Q: What are we starting from?

A: A 66-residue minibinder against an SMI1/KNR4 family protein from an unclassified Streptomyces. All structures and binding outcomes here are computed, and none has been measured.

Q: The target sequence is: MSSISRLKLVLPPPTAGGDFIDGEEVWGPGDTERPHDYKSFVAIYGGGEIDEYVAVLKPPVPGSPYGDLSLDCDHFIPHEEQVDLAAKSPGGVAPRLILFASTASGDGVYWLACGEAEEWRVVVWRRQSAYGESRWIFFDGGMIDFILSVLEGDSEPFSMVGLGEGPHEFTSWRDL

The starting binder is: GLSEEEIKEIFKKFFGDDEEEKKDIIGASLRLSLRYLAKKREKDPSITDESILDIIDYYKKLYKRR

In silico complex, binder last:
């Protein structure tokens, strides 16, 4: 069973479907691509909120008032935390980060944009962490696998929460 | 929890008349945080008005850095 088919079982999509995206340029300027699993998520769910805690960004869409993707790089992360990420990265150079989600606790969820879009992995930056613990939580998989791991209780990457306990709910921003 | 009207008033104070700023990640995050913490406060007495003001201040600092 594909990851997106598994996701639909634990996180029911909106009855009216996801966002209709007209044109490739809305995903980003120039040669910027996004992974297929993200495009599938947008088509099936649209931009919105998982369990009233995780906001998943989308391209600009009529009737969807929140969470537009930025065409410019828009970083939450203080400079000191970017230096820390570089120190934890191979070769001492931080990968390019692309934000695709955030949490009600102020956490950011990013792709590590290394190589082909289909190979991008996920990292969480936590706004708050325990003393001595890194704010960076790496996940060895793509976006849909990451969301599944959280909703099925296999990962707890965020500052606060027990998102691993169902039932789960998605709220499209078009339905607000 | 917070009503949609209360959220709109907070957004107006935060963004003024700049409707495009409401649509980006800071707007999405602010809305989500306000709703989540207001609901959580109803069941968790350790979450206070100061918790809500703290995350608003965090987003204000991010917004000013842009």
């Amino acid at each position: 069973m594909s990851s997106i088919s598994r996701l639909k079982l634990v996180l029911p999509p909106p009855t009216a479907g996801g966002d209709f995206i007209d044109g490739e340029e809305v995903w980003g300027p120039g040669d910027t691509e996004r992974p297929h699993d993200y495009k599938s998520f947008v088509a099936i769910y649209g931009g919105g909120e998982i369990d009233e805690y995780v906001a998943v960004l989308k391209p600009p869409v009529p009737g969807s008032p929140y969470g537009d993707l930025s065409l410019d790089c828009d970083h939450f992360i203080p400079h000191e935390e970017q230096v820390d990420l570089a120190a934890k990265s191979p070769g001492g150079v931080a990968p390019r980060l692309i934000l695709f989600a955030s949490t009600a606790s102020g956490d950011g969820v990013y792709w590590l944009a290394c190589g082909e879009a289909e190979e991008w992995r996920v990292v969480v930056w936590r706004r708050q962490s325990a003393y001595g613990e890194s704010r960076w939580i790496f996940f060895d998989g793509g976006m849909i696998d990451f969301i599944l791991s959280v909703l099925e209780g296999d990962s707890e990457p965020f500052s606060m929460v027990g998102l691993g306990e169902g039932p789960h709910e998605f709220t499209s921003w078009r339905d607000l | 929890g917070l009503s949609e009207e209360e959220i709109k008033e907070i957004f107006k104070k935060f963004f003024g008349d700049d409707e495009e700023e409401k649509k980006d990640i800071i707007g999405a995050s602010l809305r989500l945080s306000l709703r989540y913490l207001a609901k959580k406060r109803e069941k968790d007495p350790s979450i206070t008005d100061e918790s809500i003001l703290d995350i608003i201040d965090y987003y204000k600092k991010l917004y000013k850095r842009r």

How do they fit together?

A: Binder helix 3 supplies much of the interface. Its L32 nestles among target E49, E52, Y53, V54, A55, T103 and A104, while binder R31, R35 and K39 form salt bridges with the acidic pair. Helix 4 lies against target F76 and R127, and binder K23 pairs its backbone with target G67 and D68. Each trial is compared with the parent, the best design so far.

Q: The first trial changes the binder with L32→M and Y58→F. What happens?

A: Predicted affinity rises, and this becomes the parent. M32 keeps the leucine's neighbors. F58, lacking the hydroxyl, still lies against target G106 and R127 and also reaches W125. A more hydrophobic ring may suit that spot, but neither change can be credited alone.

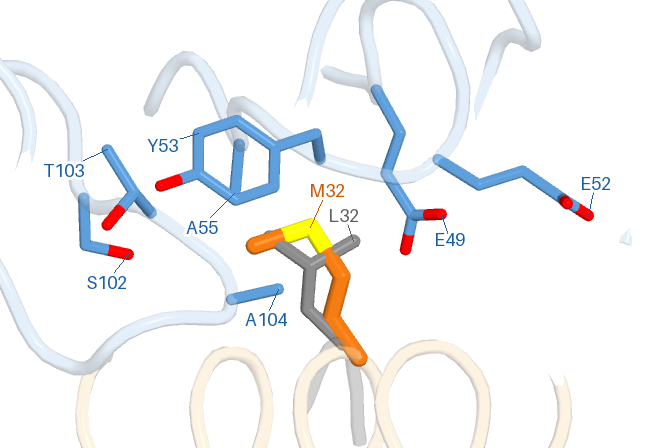
L32→M near target E49, E52, Y53 and A104, with the old side chain gray, the new one orange and target residues blue. The close-ups each come from a single predicted structure, whose polar contacts are dashed; the text counts only contacts that most of the models share.

Q: What about K39→I?

A: It is predicted to impair binding, so K39 stays. The lysine forms a salt bridge with target E52, whereas isoleucine finds no lasting partner. Losing that charge pair is the likely cost, and binder L37 also leaves target M160.

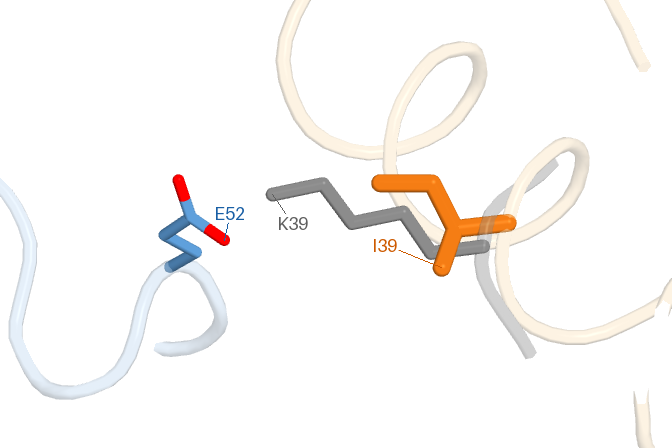
K39→I beside target E52.

Q: And G27→Y with K61→E?

A: The pair is predicted to stabilize the complex, and both carry forward. Glycine has no side chain to offer, while Y27 rests against target Y66. Position 61 has no stable target contact either way. The aromatic contact is a plausible reason, though it is not tested separately.

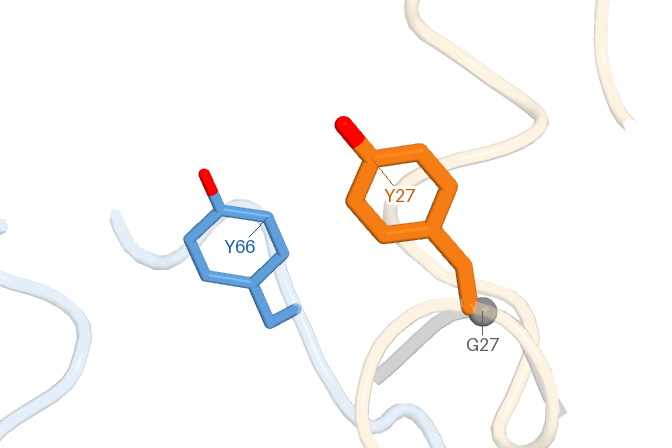
G27→Y beside target Y66.

Q: How does F58→M fare?

A: Predicted affinity falls, and the parent keeps F58. Methionine still touches target G106 and R127 but loses W125. This suggests that a broad, flat ring covers the patch better than a flexible chain.

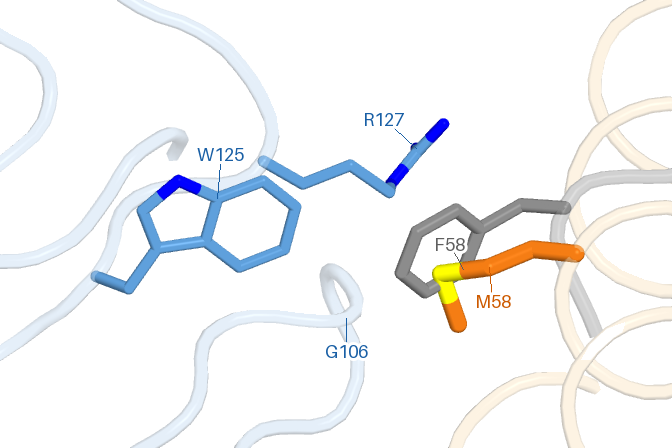
F58→M with target G106, W125 and R127.

Q: What does R65→K do?

A: Predicted binding is about the same, so the parent stands. Arginine hydrogen-bonds to the backbone of target F76, while lysine only grazes target H79 and E80. That bond near the binder's end appears dispensable.

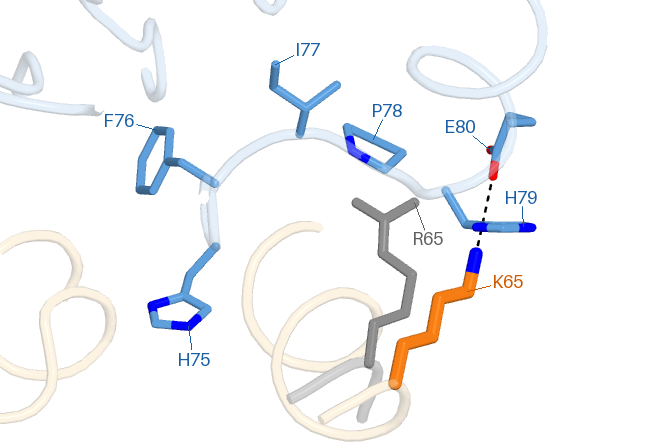
R65→K near target F76, H79 and E80.

Q: Next come E21→S, I25→V, L53→Q and Y63→W. What is the result?

A: Together they are predicted to improve binding, and all enter the parent. Only position 25 consistently touches the target: valine keeps target L57 and L99 and adds F76. Binder I26 also gains target H75, and binder Y59 gains F76. The smaller side chain may let this hydrophobic patch settle, but the other changes could contribute.

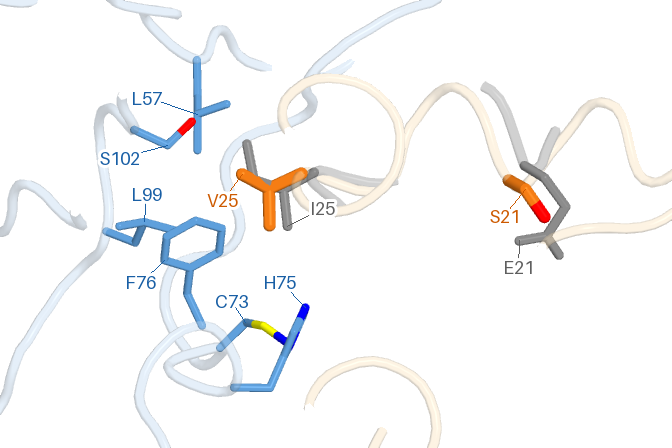
I25→V and E21→S, with target L57, F76 and L99.

Q: What about R31→F and R65→E?

A: They leave predicted affinity essentially unchanged and are not kept. Position 31 trades a salt bridge with target E49 for contact with target L176, which may be an even exchange. Position 65 just brushes target I77, P78 and H79 with either charge.

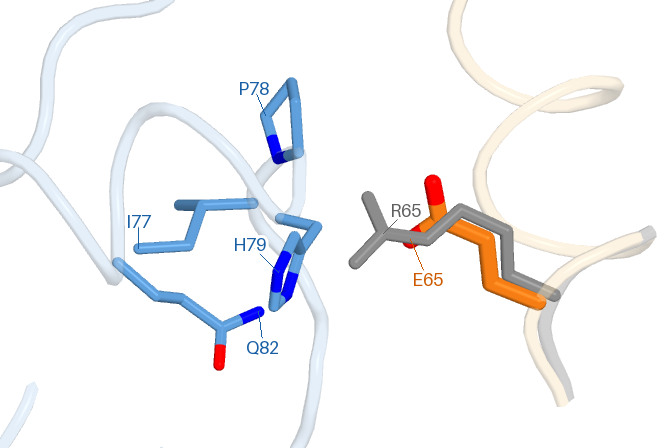
R65→E near target I77, P78 and H79.

Q: And S33→V with F58→V?

A: These are predicted to destabilize the complex greatly, and both are dropped. V33 still touches target A104 but has no hydroxyl to bond with its backbone. V58 loses the ring's contacts with target G106, W125 and R127. Either loss could matter, and their shares are unknown.

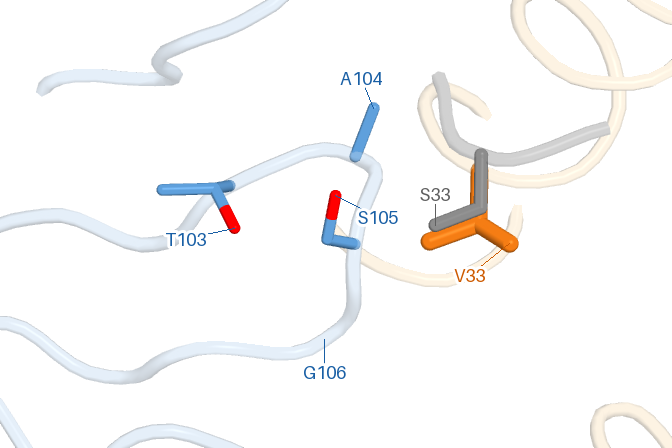
S33→V beside target T103, A104 and S105.

Q: What follows from F11→M?

A: Predicted affinity rises, making this the parent. Neither residue at this helix 1 position has a persistent target contact. Binder K23 regains a backbone bond to target G67, while binder R31 loses its bridge to target E49. The effect may be indirect, as the contacts do not clearly explain it.

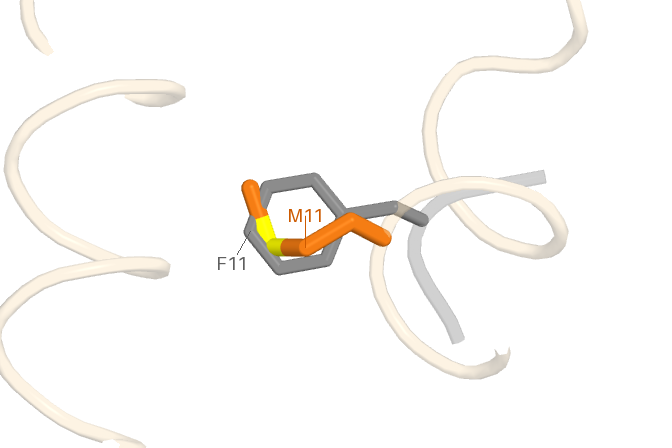
F11→M, with no target residue close enough to draw.

Q: How about M32→R?

A: It is predicted to impair binding severely, so M32 stays. Arginine makes a salt bridge with target E49 but gives up target E52, Y53, V54 and T103. Binder K23 also loses its backbone bonds to target G67 and D68. Despite its acidic neighbors, the pocket seems to need nonpolar filling more than a complementary charge.

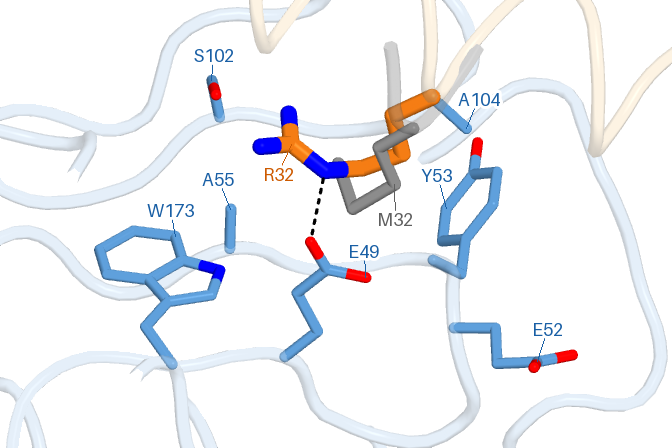
M32→R among target E49, E52, Y53 and A104.

Q: What do I55→V and L62→E give?

A: Predicted affinity falls, and neither is kept. Isoleucine lies against target S105 and R127, but the shorter valine hardly reaches R127. E62 keeps contact with target F76 and adds a hydrogen bond to its backbone, yet puts a charge beside a hydrophobic ring. Either change could be responsible.

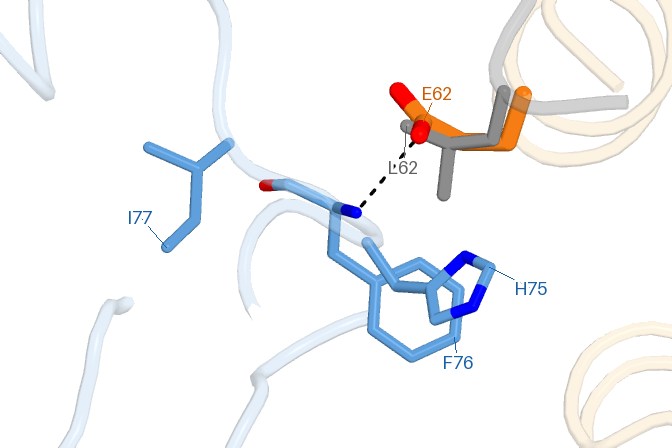
L62→E beside target F76.

Q: And I55→L with R66→K?

A: Predicted binding holds about level, and the parent is retained. L55 keeps target R127 but loses S105, while binder K66 sits more closely against target H75 than arginine does. A similarly sized hydrophobic residue seems acceptable at 55.

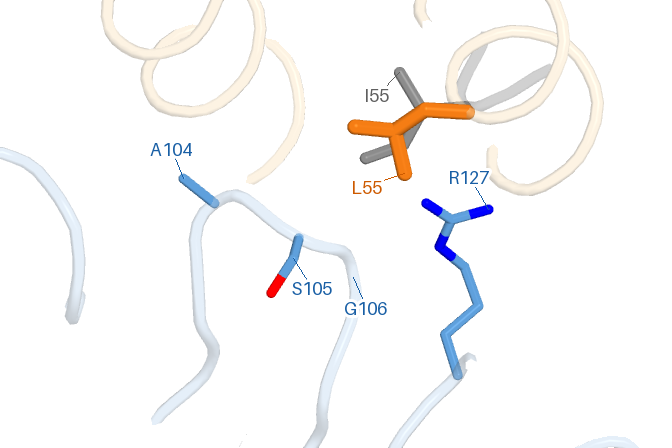
I55→L near target S105 and R127.

Q: What happens with S33→V, D54→Q, I55→D and L62→F?

A: The set is predicted to destabilize the complex and is discarded. V33 again loses the hydrogen bond to target A104, and position 54 remains marginal. D55 replaces packing with a salt bridge to target R127, and F62 adds target I77 to its F76 contact. Those gains apparently do not offset the losses.

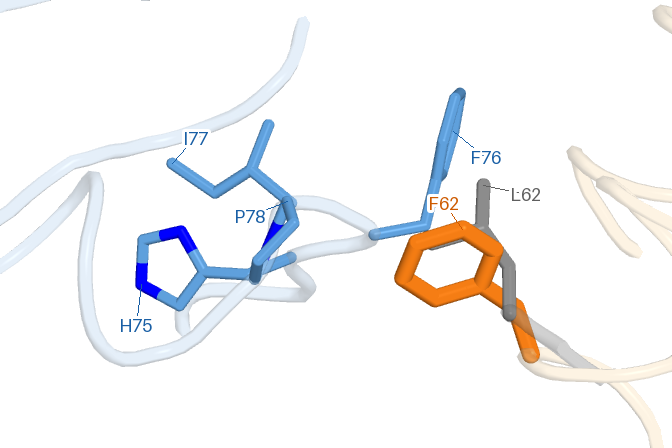
L62→F near target F76 and I77.

Q: What about M11→Q, K22→Q, M32→L and L62→K?

A: They are predicted to impair binding, so the parent stands. Position 11 still has no regular target partner, and Q22 keeps target Y66. L32 loses target T103, while K62 bonds to the backbone of target F76 and brings a charge next to its ring. No single cause can be separated out.

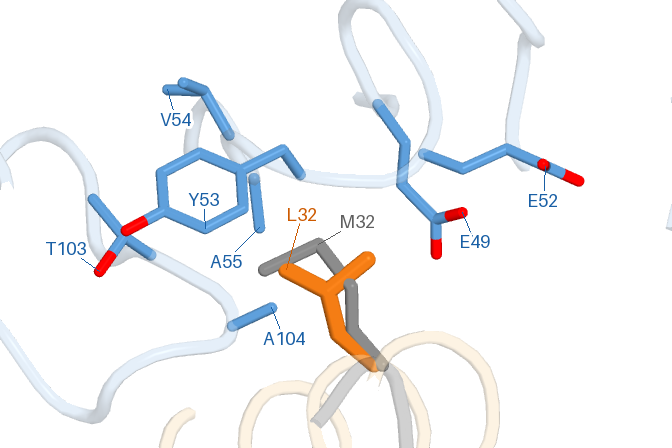
M32→L among target Y53, T103 and A104.

Q: And K23→A, I26→V, F58→G and L62→M?

A: Predicted affinity falls sharply, and none carries forward. A23 preserves the backbone bonds and adds one to target P65, and M62 keeps target F76. However, V26 loses F76, and G58 leaves the patch around target W125 uncovered. Removing the ring is a likely contributor, given the earlier F58→M result.

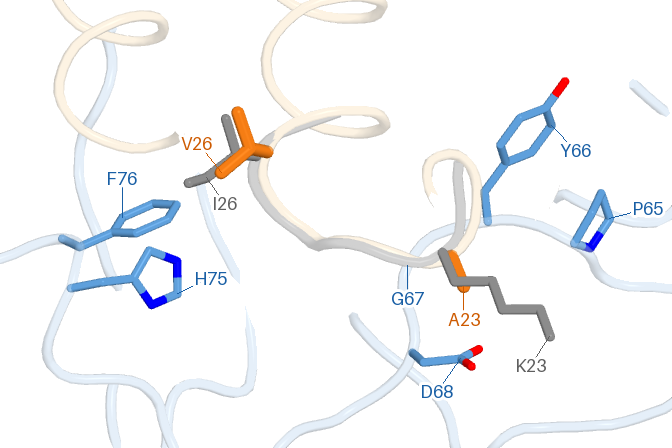
K23→A and I26→V, with target G67, D68, H75 and F76.

Q: How do S33→T and R65→Q fare?

A: The predicted complex is about as stable as before, and neither is adopted. Threonine keeps the hydrogen bond to the backbone of target A104. It resembles valine in shape, which hints that the hydroxyl is what counts. Q65 moves a backbone-directed hydrogen bond from target I77 to H79.

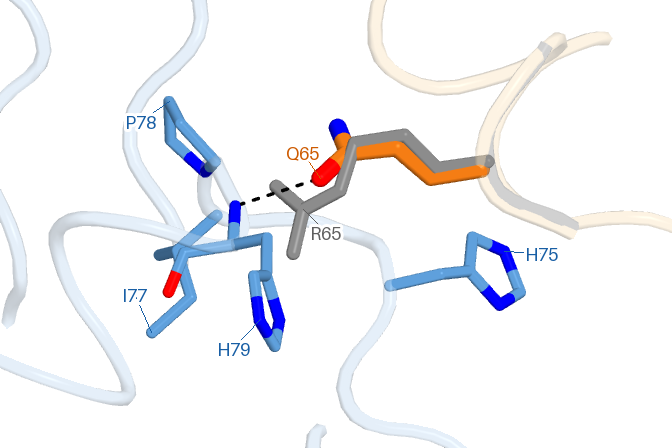
R65→Q near target I77, P78 and H79.

Q: What comes of K23→R, M32→I, I55→W and F58→E?

A: This combination is predicted to destabilize the complex and is set aside. R23 and E58 form salt bridges with target D68 and R127 respectively, and W55 adds target G106. But R23 loses the backbone bond to target G67, I32 loses target V54 and T103, and E58 loses G106 and W125. The new charge pairs seem not to repay the lost fit.

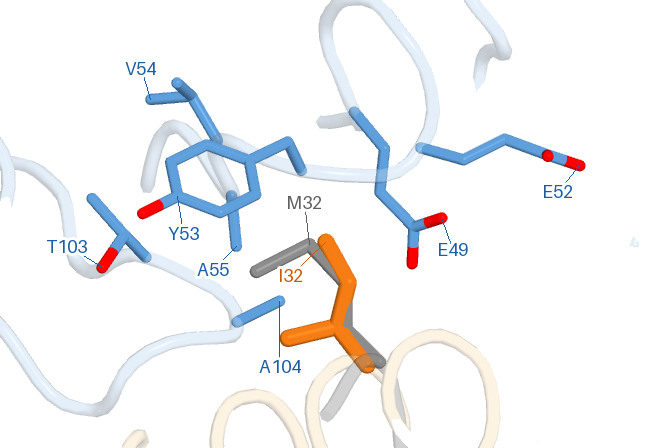
M32→I among target Y53, V54, T103 and A104.

Q: And A28→L?

A: Predicted affinity stays much the same, so A28 remains. Leucine keeps target W173 and adds Y66, but binder K22 loses Y66 and binder K23 loses target D68. The gains and losses may cancel.

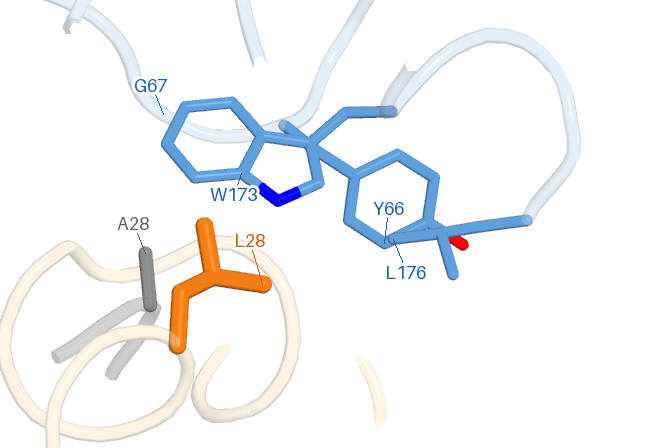
A28→L with target Y66 and W173.

Q: Which design is best overall?

A: The parent established by F11→M, which also carries E21→S, I25→V, G27→Y, L32→M, L53→Q, Y58→F, K61→E and Y63→W. It is predicted to bind far better than the start, and its interface is modelled with confidence.

Its sequence is: GLSEEEIKEIMKKFFGDDEESKKDVIYASLRMSLRYLAKKREKDPSITDESIQDIIDFYKELWKRR

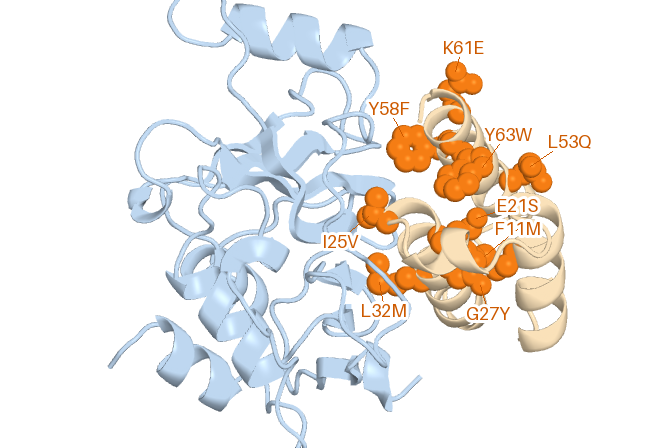
The final complex, with the target pale blue, the binder pale orange and side chains that differ from the start as orange spheres.

Q: What does this target want from a binder?

A: The predictions favor methionine at binder position 32, filling the pocket by target Y53 and A104, phenylalanine at 58 against target G106, W125 and R127, and lysine at 39 paired with target E52. Single changes support each of these, as they do the indirect benefit of methionine at 11.

With less certainty, they favor a small hydroxyl side chain at 33, tyrosine at 27 against target Y66, isoleucine or leucine at 55, and aliphatic residues at 25, 26 and 62 around target F76, along with backbone pairing at 23. Binder positions 28, 31 and 65 appear tolerant. The predictions disfavor arginine at 32, removing the ring at 58 and losing the charge at 39, and no design that trades close packing for a new salt bridge comes out ahead.